# Antibody Fv design against Nmar_0307

The target was the UPF0147 protein Nmar_0307. Its site comprised two loops and their flanking helices.

Target sequence: MADEQQNKESMKEAIETLNQIIGSNSTPKTIKKSITDLIADLNNEEYSLSVRAANTISLLDDVTQDPNMPSYVRTQLWQAVSKLESIRE

Starting Fv: VH: EVQLVQSGAEVKKPGSSVKVSCKASGYSISDGVMHWVRQAPGQSLEWIGYIDGYDGDTDYNQKFKNRATLTVDNPTNTAYMELSSLRSEDTAFYYCVNYYNQSEYWGQGTLVTVSS VL: DIQLTQSPSTLSASVGDRVTITCRASESLRRGGLDVLTWFQQKPGKAPKLLMYAASHLESGVPSRFSGSGSGTEFTLTISSLQPDDFATYYCQQDTRFPYSFGQGTKVEVK

Computed backbone of the complex, before any changes:
């Protein structure tokens, strides 16, 4: 009950962070496309919050290694990862 | 190794235009964003604008919006900055700048001198 | 537009000194849980060199004697023990919103 509410809050915060990244004019469009795909995965209610979080963390490794990513965007992505990592069964 | 190599210094008369090139090597400009920045001698830095190499989308500092034109030529991996209706206060070093592989790379700078 | 004001404009120091440079923004630079403030070092005749991003994150290859702090509208760059290579002009930059803007610079020179 309390853990599920915390998981919902963490997921919401992660998605908000990702949306801020794609809303920034300074983020390269190739990176915006990758992050848009991640947001779609996080919103896929076919899976539980913990499964969506785990799958997205797995995919984020490839995105965060994109060499065209500005350093502060990479840091924002890792803050989103931190929120996702806090999501538990 | 990432390098940004800019065209050489230019001396221009007021009212004319200048086009500065920035040839990239070690990465593809089509995957990222190129920024242009200038610095008048002895002064601070001033952002001109950016161009997204993926689709050529641009945005400009309002100060330059009707005078600056940023373009890319993806086959030659080269970015261009053109500044029209030049004035003496446009005398500056002009730099291209990108992010790549957790680093920021600057061209060597192009001095544009505007004088009669 | 966001204005950045640095202080001091010029700072005289000796090798080994602790050097502190401040940057004040006209509005908050907080975005997505980060303070989006960048520090550059520039030596005469050279392009600026990135030192720090997101206010406190050291760029790869920058010596650990450089550190950054602050949040919101007030930020500080600190050199814990000044070295001969550190005599230069330092700029803060915001890249949270167009147009990007820079502080007026702080020249660190030999006492």
């Amino acid at each position: 009950m309390a853990d599920e509410q915390q998981n919902k809050e963490s997921m919401k915060e992660a998605i908000e962070t990702l949306n801020q990244i794609i809303g920034s004019n300074s983020t390269p469009k190739t990176i915006k496309k990758s992050i848009t795909d991640l947001i779609a995965d996080l919103n896929n209610e076919e899976y539980s919050l913990s499964v969506r979080a785990a799958n997205t963390i797995s995919l984020l490794d490839d995105v965060t290694q994109d060499p065209n990513m500005p350093s502060y965007v990479r840091t924002q992505l890792w803050q989103a990862v931190s929120k996702l990592e806090s999501i538990r069964e | 190794e990432v390098q940004l190599v800019q065209s050489g210094a230019e001396v221009k008369k007021p009212g004319s235009s200048v086009k500065v090139s920035c040839k990239a090597s070690g990465y593809s400009i089509s995957d990222g964003v190129m920024h242009w920045v200038r610095q008048a001698p002895g002064q601070s830095l001033e952002w001109i604008g950016y161009i997204d190499g993926y689709d050529g989308d641009t945005d400009y500092n309002q100060k330059f919006k009707n005078r600056a034109t940023l373009t890319v030529d993806n086959p030659t991996n080269t970015a261009y900055m053109e500044l029209s209706s030049l004035r003496s206060e446009d005398t500056a070093f002009y730099y291209c700048v990108n992010y790549y592989n957790q680093s920021e790379y600057w061209g060597q700078g192009t001095l544009v001198t505007v004088s009669s | 537009d966001i204005q950045l004001t640095q202080s001091p404009s010029t700072l005289s120091a000796s090798v080994g000194d602790r050097v502190t440079i401040t940057c004040r923004a006209s509005e908050s630079l907080r975005r997505g849980g980060l303070d989006v403030l960048t520090w550059f070092q520039q030596k005469p005749g050279k392009a600026p060199k990135l030192l720090m991003y997101a206010a406190s994150h050291l760029e790869s290859g920058v010596p650990s004697r450089f550190s950054g702090s602050g949040s919101g509208t007030e930020f500080t760059l600190t050199i814990s023990s000044l070295q001969p290579d550190d005599f230069a002009t330092y700029y803060c930059q915001q890249d949270t919103r167009f147009p990007y803007s820079f502080g007026q610079g702080t020249k660190v020179e030999v006492k």

Binder residues are marked HC (heavy chain) or LC (light chain) and numbered sequentially along each chain; unmarked residues are the target's. All complex structures were predicted, and effects on binding were computed from them rather than measured. Each mutant was compared with the baseline, the best design so far.

## 1. HC Asp31Tyr, HC Asp52Ser, LC Leu34Lys

HC Asp31 grazed Pro28, Thr30 and Asn68, HC Asp52 hydrogen-bonded to the Lys29 backbone, and LC Leu34 lay against Thr75, Gln76 and Gln79. Together, the edits were predicted to impair binding. No reliable pose emerged, though removing an acid beside Lys29 may have contributed.

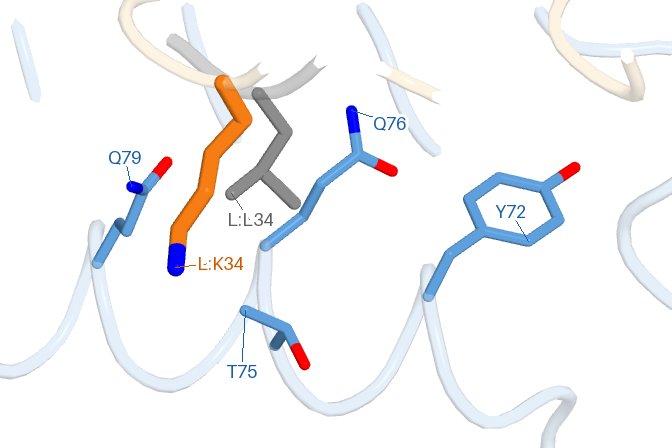
LC Leu34Lys laid onto the baseline pose near Tyr72, Thr75, Gln76 and Gln79, with the old side chain gray, the new orange and target residues blue. Throughout, dashed lines are the polar contacts of just the one model drawn; the text follows the consensus of the predictions, so the two can differ.

## 2. LC Gly33Glu

This CDR-L1 glycine only brushed Gln79. The predicted effect was neutral, and the baseline stood. Glutamate formed a salt bridge with Lys83, perhaps too exposed to water to add much.

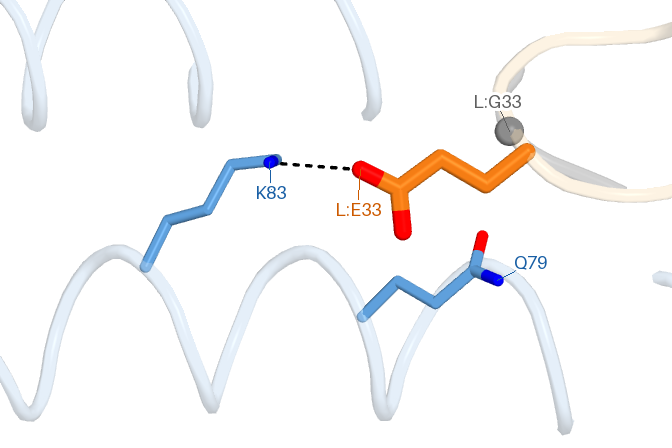
LC Gly33Glu with Gln79 and Lys83.

## 3. HC Asp52Glu, HC Tyr54Gln, LC Gly32His

HC Asp52 held Lys29, neighboring HC Tyr54 rested on Thr30, and the LC Gly32 backbone hydrogen-bonded to Gln20. The predicted effect was negative. The mutant could not be placed with confidence, and no single edit could be blamed.

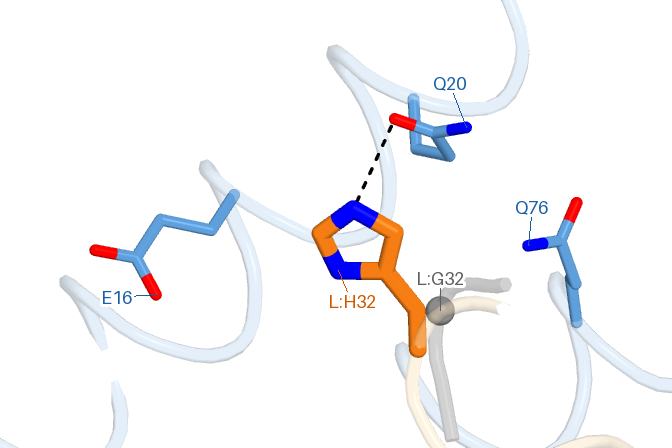
LC Gly32His with Glu16, Gln20 and Gln76.

## 4. HC Tyr100Asp, LC Leu34Ile, LC Tyr100Asn

HC Tyr100 in CDR-H3 covered Pro67 and Asn68, LC Leu34 met the helix around Thr75, and LC Tyr100 skimmed Ser26. This mutant was predicted to impair binding. Its pose was uncertain; replacing two aromatic rings with small polar groups may have cost packing.

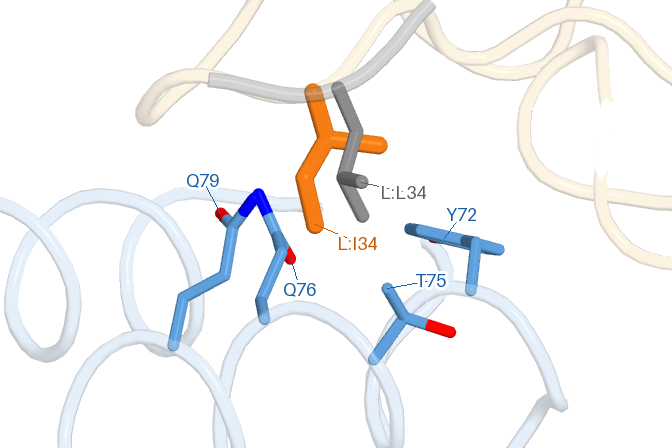
LC Leu34Ile with Tyr72, Thr75, Gln76 and Gln79.

## 5. HC Tyr27Phe, HC Gly32Ala, LC Tyr53Pro

In CDR-H1, HC Tyr27 grazed Asn68, and HC Gly32 grazed Pro28 and Asn68. Framework residue LC Tyr53 packed against Ser71 and Tyr72. The combination had a negative predicted effect. No dependable pose was found, but proline could plausibly have distorted the framework strand.

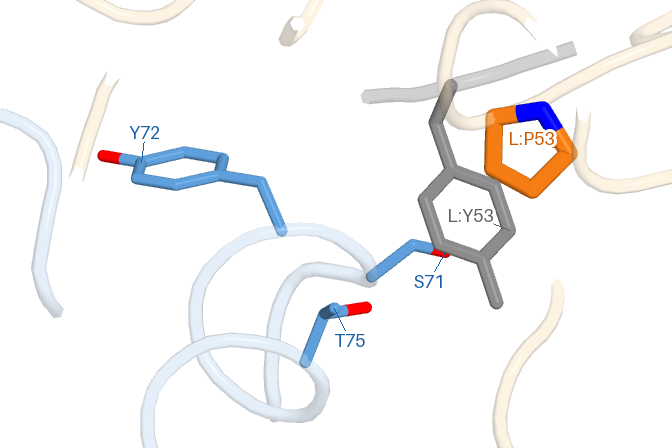
LC Tyr53Pro with Ser71, Tyr72 and Thr75.

## 6. LC Tyr53Phe

The edit removed the hydroxyl from the ring facing Ser71 and Tyr72. Predicted binding was essentially unchanged, so the baseline remained. Phenylalanine kept the Ser71 contact, though not that with Tyr72, suggesting the hydroxyl was dispensable.

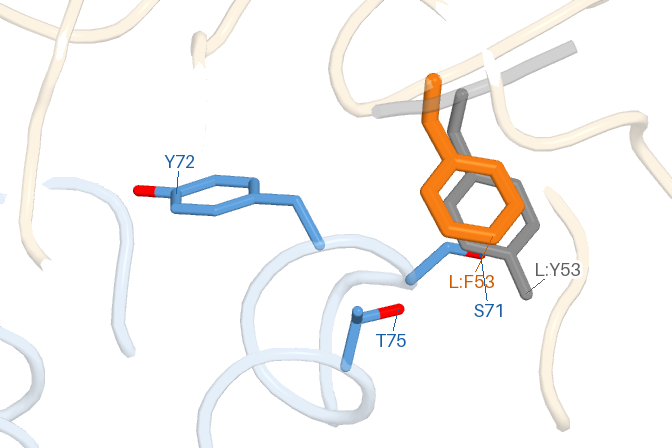
LC Tyr53Phe with Ser71, Tyr72 and Thr75.

## 7. LC Phe98Leu

This CDR-L3 phenylalanine leaned on Asn25. The edit was predicted to improve binding, and the mutant became the baseline. Leucine preserved the contact, while HC Tyr50 gained a hydrogen bond to Asn25. The smaller side chain may have let that loop settle better between the chains.

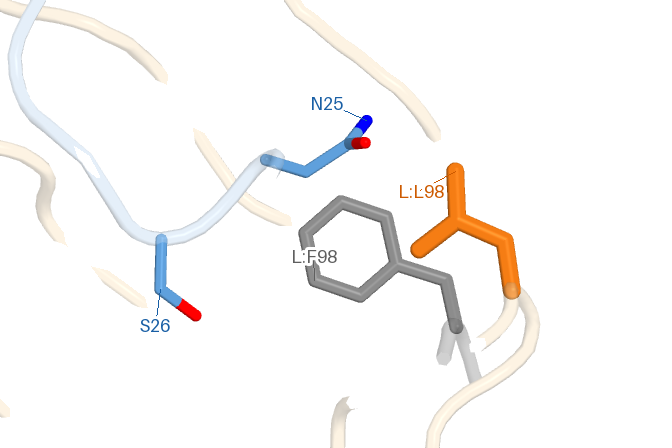
LC Phe98Leu with Asn25 and Ser26.

## 8. HC Gly32Thr

The glycine made only glancing contact with Pro28 and Asn68. Threonine was predicted to impair binding. The model gave no trustworthy pose. This position may lack room for a side chain or need glycine's flexibility, consistent with mutant 5, which carried alanine here.

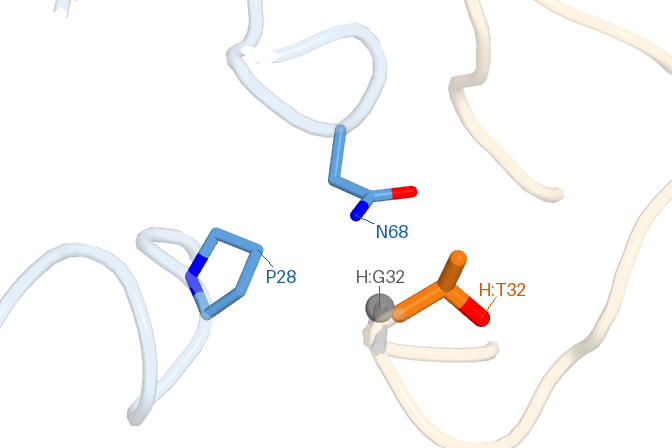
HC Gly32Thr with Pro28 and Asn68.

## 9. HC Tyr99Ile

In the baseline, this CDR-H3 tyrosine packed against Pro70 and Ser71 and hydrogen-bonded to Ser71. The predicted effect was negative. The pose was unresolved, but isoleucine offers neither a flat ring to lie against proline nor a hydroxyl, which probably mattered.

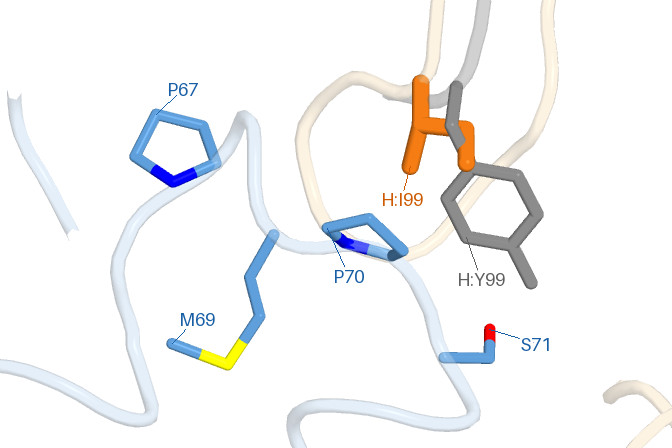
HC Tyr99Ile with Pro67, Met69, Pro70 and Ser71.

## 10. LC Tyr100Phe

This CDR-L3 tyrosine now hydrogen-bonded to Ser26. The edit made little predicted difference and was not kept. Phenylalanine lost the bond but packed against Asn25, possibly an even trade.

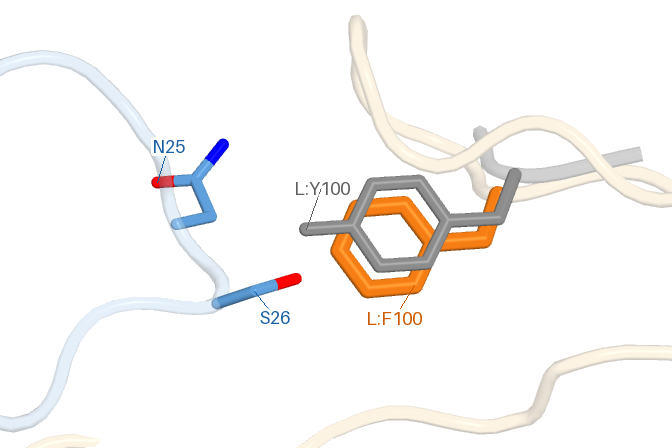
LC Tyr100Phe with Asn25 and Ser26.

## 11. LC Gly33Asn, LC Tyr53Leu

LC Gly33 sat just within reach of Gln79, and LC Tyr53 lay on Ser71 and Tyr72. The pair was predicted to impair binding. No convincing pose resulted. Since LC position 33 had tolerated glutamate, the lost ring was the likelier cause, although neither edit was tested alone.

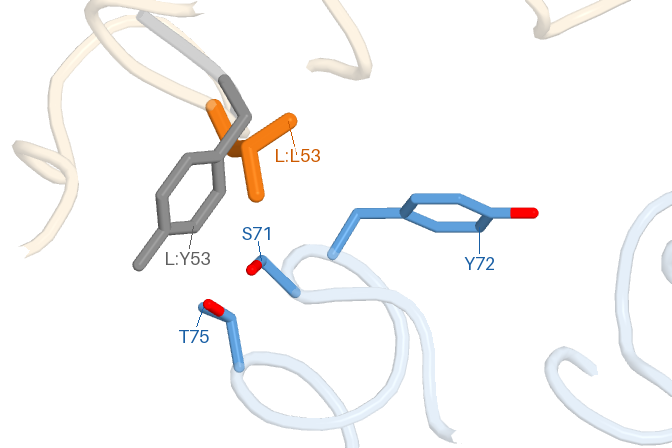
LC Tyr53Leu with Ser71, Tyr72 and Thr75.

## 12. HC Gln102Asn

This CDR-H3 glutamine rested against Arg74. The predicted effect was neutral, leaving the baseline in place. The shorter amide hydrogen-bonded to Arg74, apparently worth about as much as the packing it replaced.

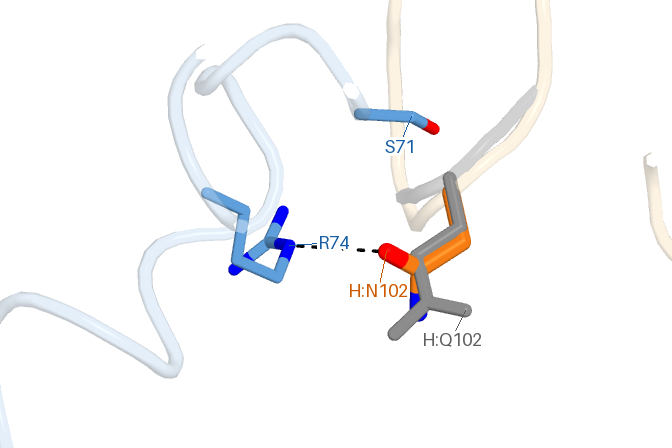
HC Gln102Asn with Ser71 and Arg74.

## 13. HC Tyr99Leu

The edit replaced the ring that met Pro70 and hydrogen-bonded to Ser71. The predicted effect was strongly negative, and the mutant had no reliable pose. As with isoleucine, hydrophobic bulk seemed insufficient, though these edits could not separate the ring's contribution from the hydroxyl's.

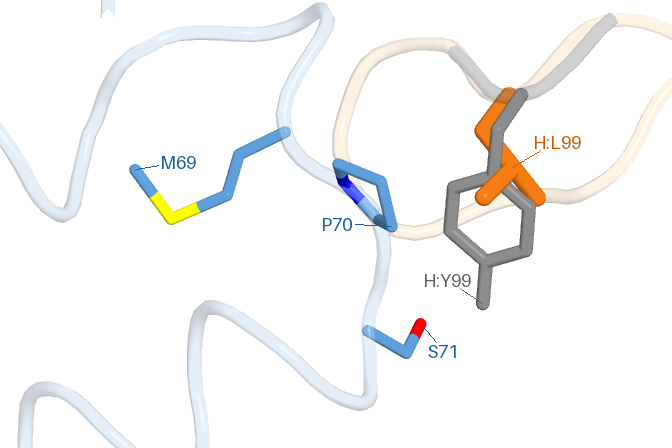
HC Tyr99Leu with Met69, Pro70 and Ser71.

## 14. LC His57Phe

This CDR-L2 histidine touched Thr75 only lightly in the baseline. Predicted binding stayed about level, and the edit was dropped. Phenylalanine packed against Thr75, but HC Gln102 lost contact with Arg74, perhaps cancelling the gain.

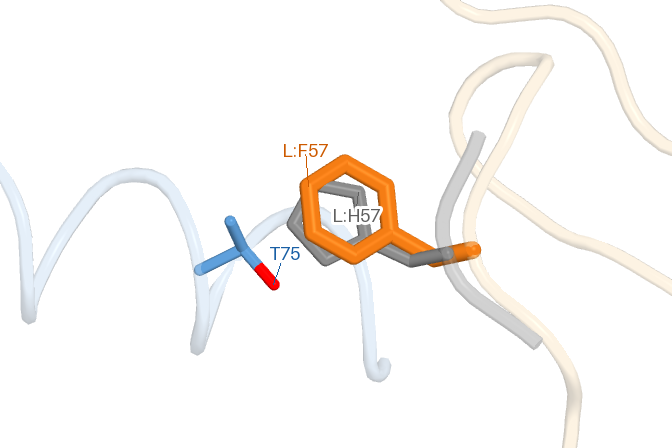
LC His57Phe with Thr75.

## 15. HC Tyr50Gln, LC Gly33Glu

HC Tyr50 in CDR-H2 packed against and hydrogen-bonded to Asn25, while LC Gly33 grazed Gln79. The predicted effect was positive, and both edits entered the baseline.

HC Gln50 hydrogen-bonded to the Asn25 backbone, which its flexible amide may reach readily. LC Glu33 paired with Lys83 despite approaching the like-charged Glu13. LC Arg31 gained a hydrogen bond to the Gln20 backbone and contact with Ser24, while HC Gln102 left Arg74. LC Gly33Glu had been neutral on the starting design, hinting that the gain depended on the glutamine or the combination.

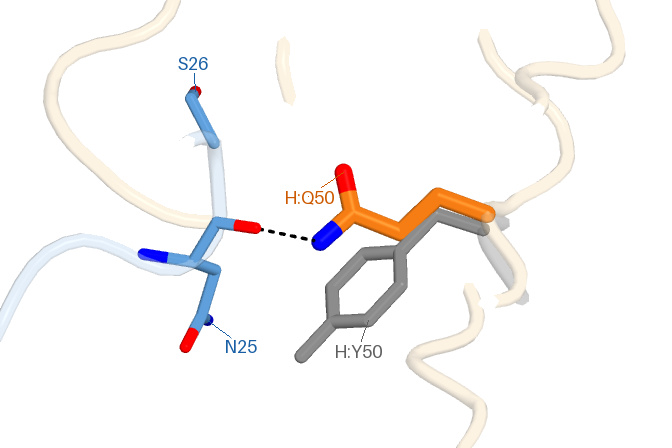
HC Tyr50Gln with Asn25 and Ser26.

## 16. HC Asp31Asn, LC Val36Leu, LC Tyr53Phe

HC Asp31 skirted Pro28, Thr30 and Asn68. LC Val36 and LC Tyr53 both met Tyr72, the latter also touching Ser71. The mutant was predicted to improve binding and became the baseline.

Each replacement kept its predecessor's contacts, and LC Leu34 now also reached Tyr72. A fuller hydrophobic cluster around that ring was a plausible reason, though the gain could not be assigned to one edit.

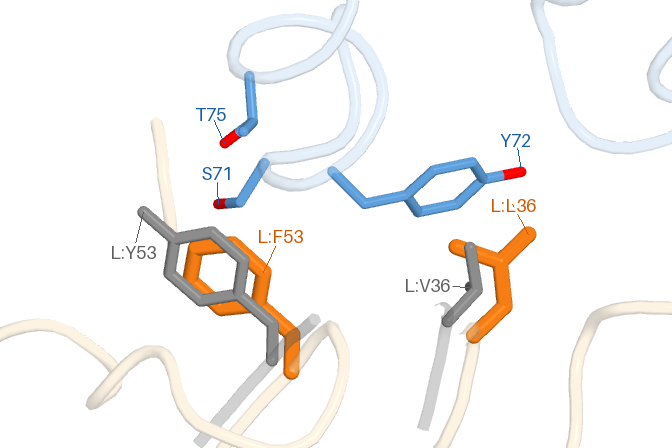
LC Tyr53Phe and LC Val36Leu with Ser71, Tyr72 and Thr75.

## 17. HC Ser28Thr, HC Tyr100Val, LC Tyr100Ala

HC Ser28 brushed Asn68, HC Tyr100 covered Pro67 and Asn68, and LC Tyr100 lightly touched Asn25 and Ser26. These edits were predicted to impair binding severely. HC Val100 reached only Asn68, HC Thr28 and LC Ala100 made no stable contact, and HC Gln50 stopped packing against Asn25. Shrinking both tyrosines probably loosened the fit against both loops.

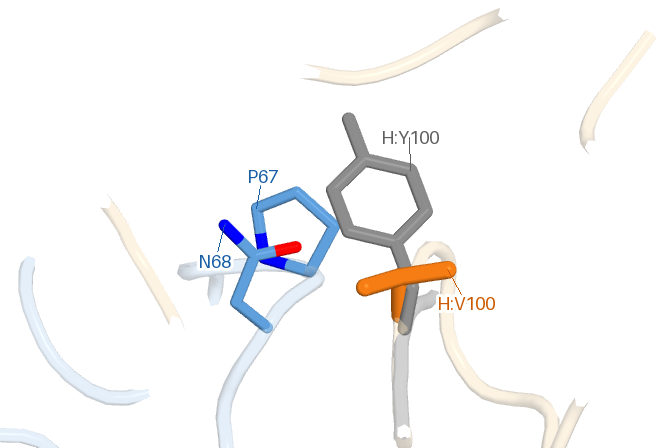
HC Tyr100Val with Pro67 and Asn68.

## Final design

Mutant 16 was best overall, carrying HC Asp31Asn, HC Tyr50Gln, LC Gly33Glu, LC Val36Leu, LC Tyr53Phe and LC Phe98Leu. Its predicted binding was far better than the starting design's, with moderate confidence in the modelled interface.

Final Fv: VH: EVQLVQSGAEVKKPGSSVKVSCKASGYSISNGVMHWVRQAPGQSLEWIGQIDGYDGDTDYNQKFKNRATLTVDNPTNTAYMELSSLRSEDTAFYYCVNYYNQSEYWGQGTLVTVSS VL: DIQLTQSPSTLSASVGDRVTITCRASESLRRGELDLLTWFQQKPGKAPKLLMFAASHLESGVPSRFSGSGSGTEFTLTISSLQPDDFATYYCQQDTRLPYSFGQGTKVEVK

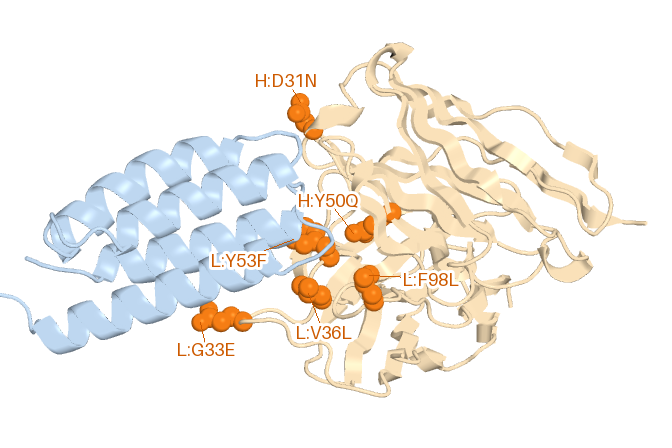
The final complex, with the target pale blue, the binder pale orange and side chains differing from the start as orange spheres.

## What the predictions favored

The clearest preference was for tyrosine at HC 99, against Pro70 and Ser71. Beside it, HC Tyr100 covered Pro67 and Asn68, and HC Asn101 bonded to Pro67, backbone to backbone. HC Asp52, Asp55 and Asp57 surrounded Lys29 with acidic groups, although none was tested alone.

Tyr72 suited a hydrophobic cradle of leucines at LC 34 and 36 and an aromatic ring at LC 53. Asn25 favored leucine over phenylalanine at LC 98, with HC Gln50 as a backbone hydrogen-bond partner in the best design. New contacts to Lys83, Arg74 or Thr75 brought no predicted gain by themselves.

The predictions argued against aliphatic residues at HC 99 and, on more limited evidence, a side chain at HC 32. Combined edits also cautioned against losing the ring at LC 53 or shrinking both Tyr100 residues together.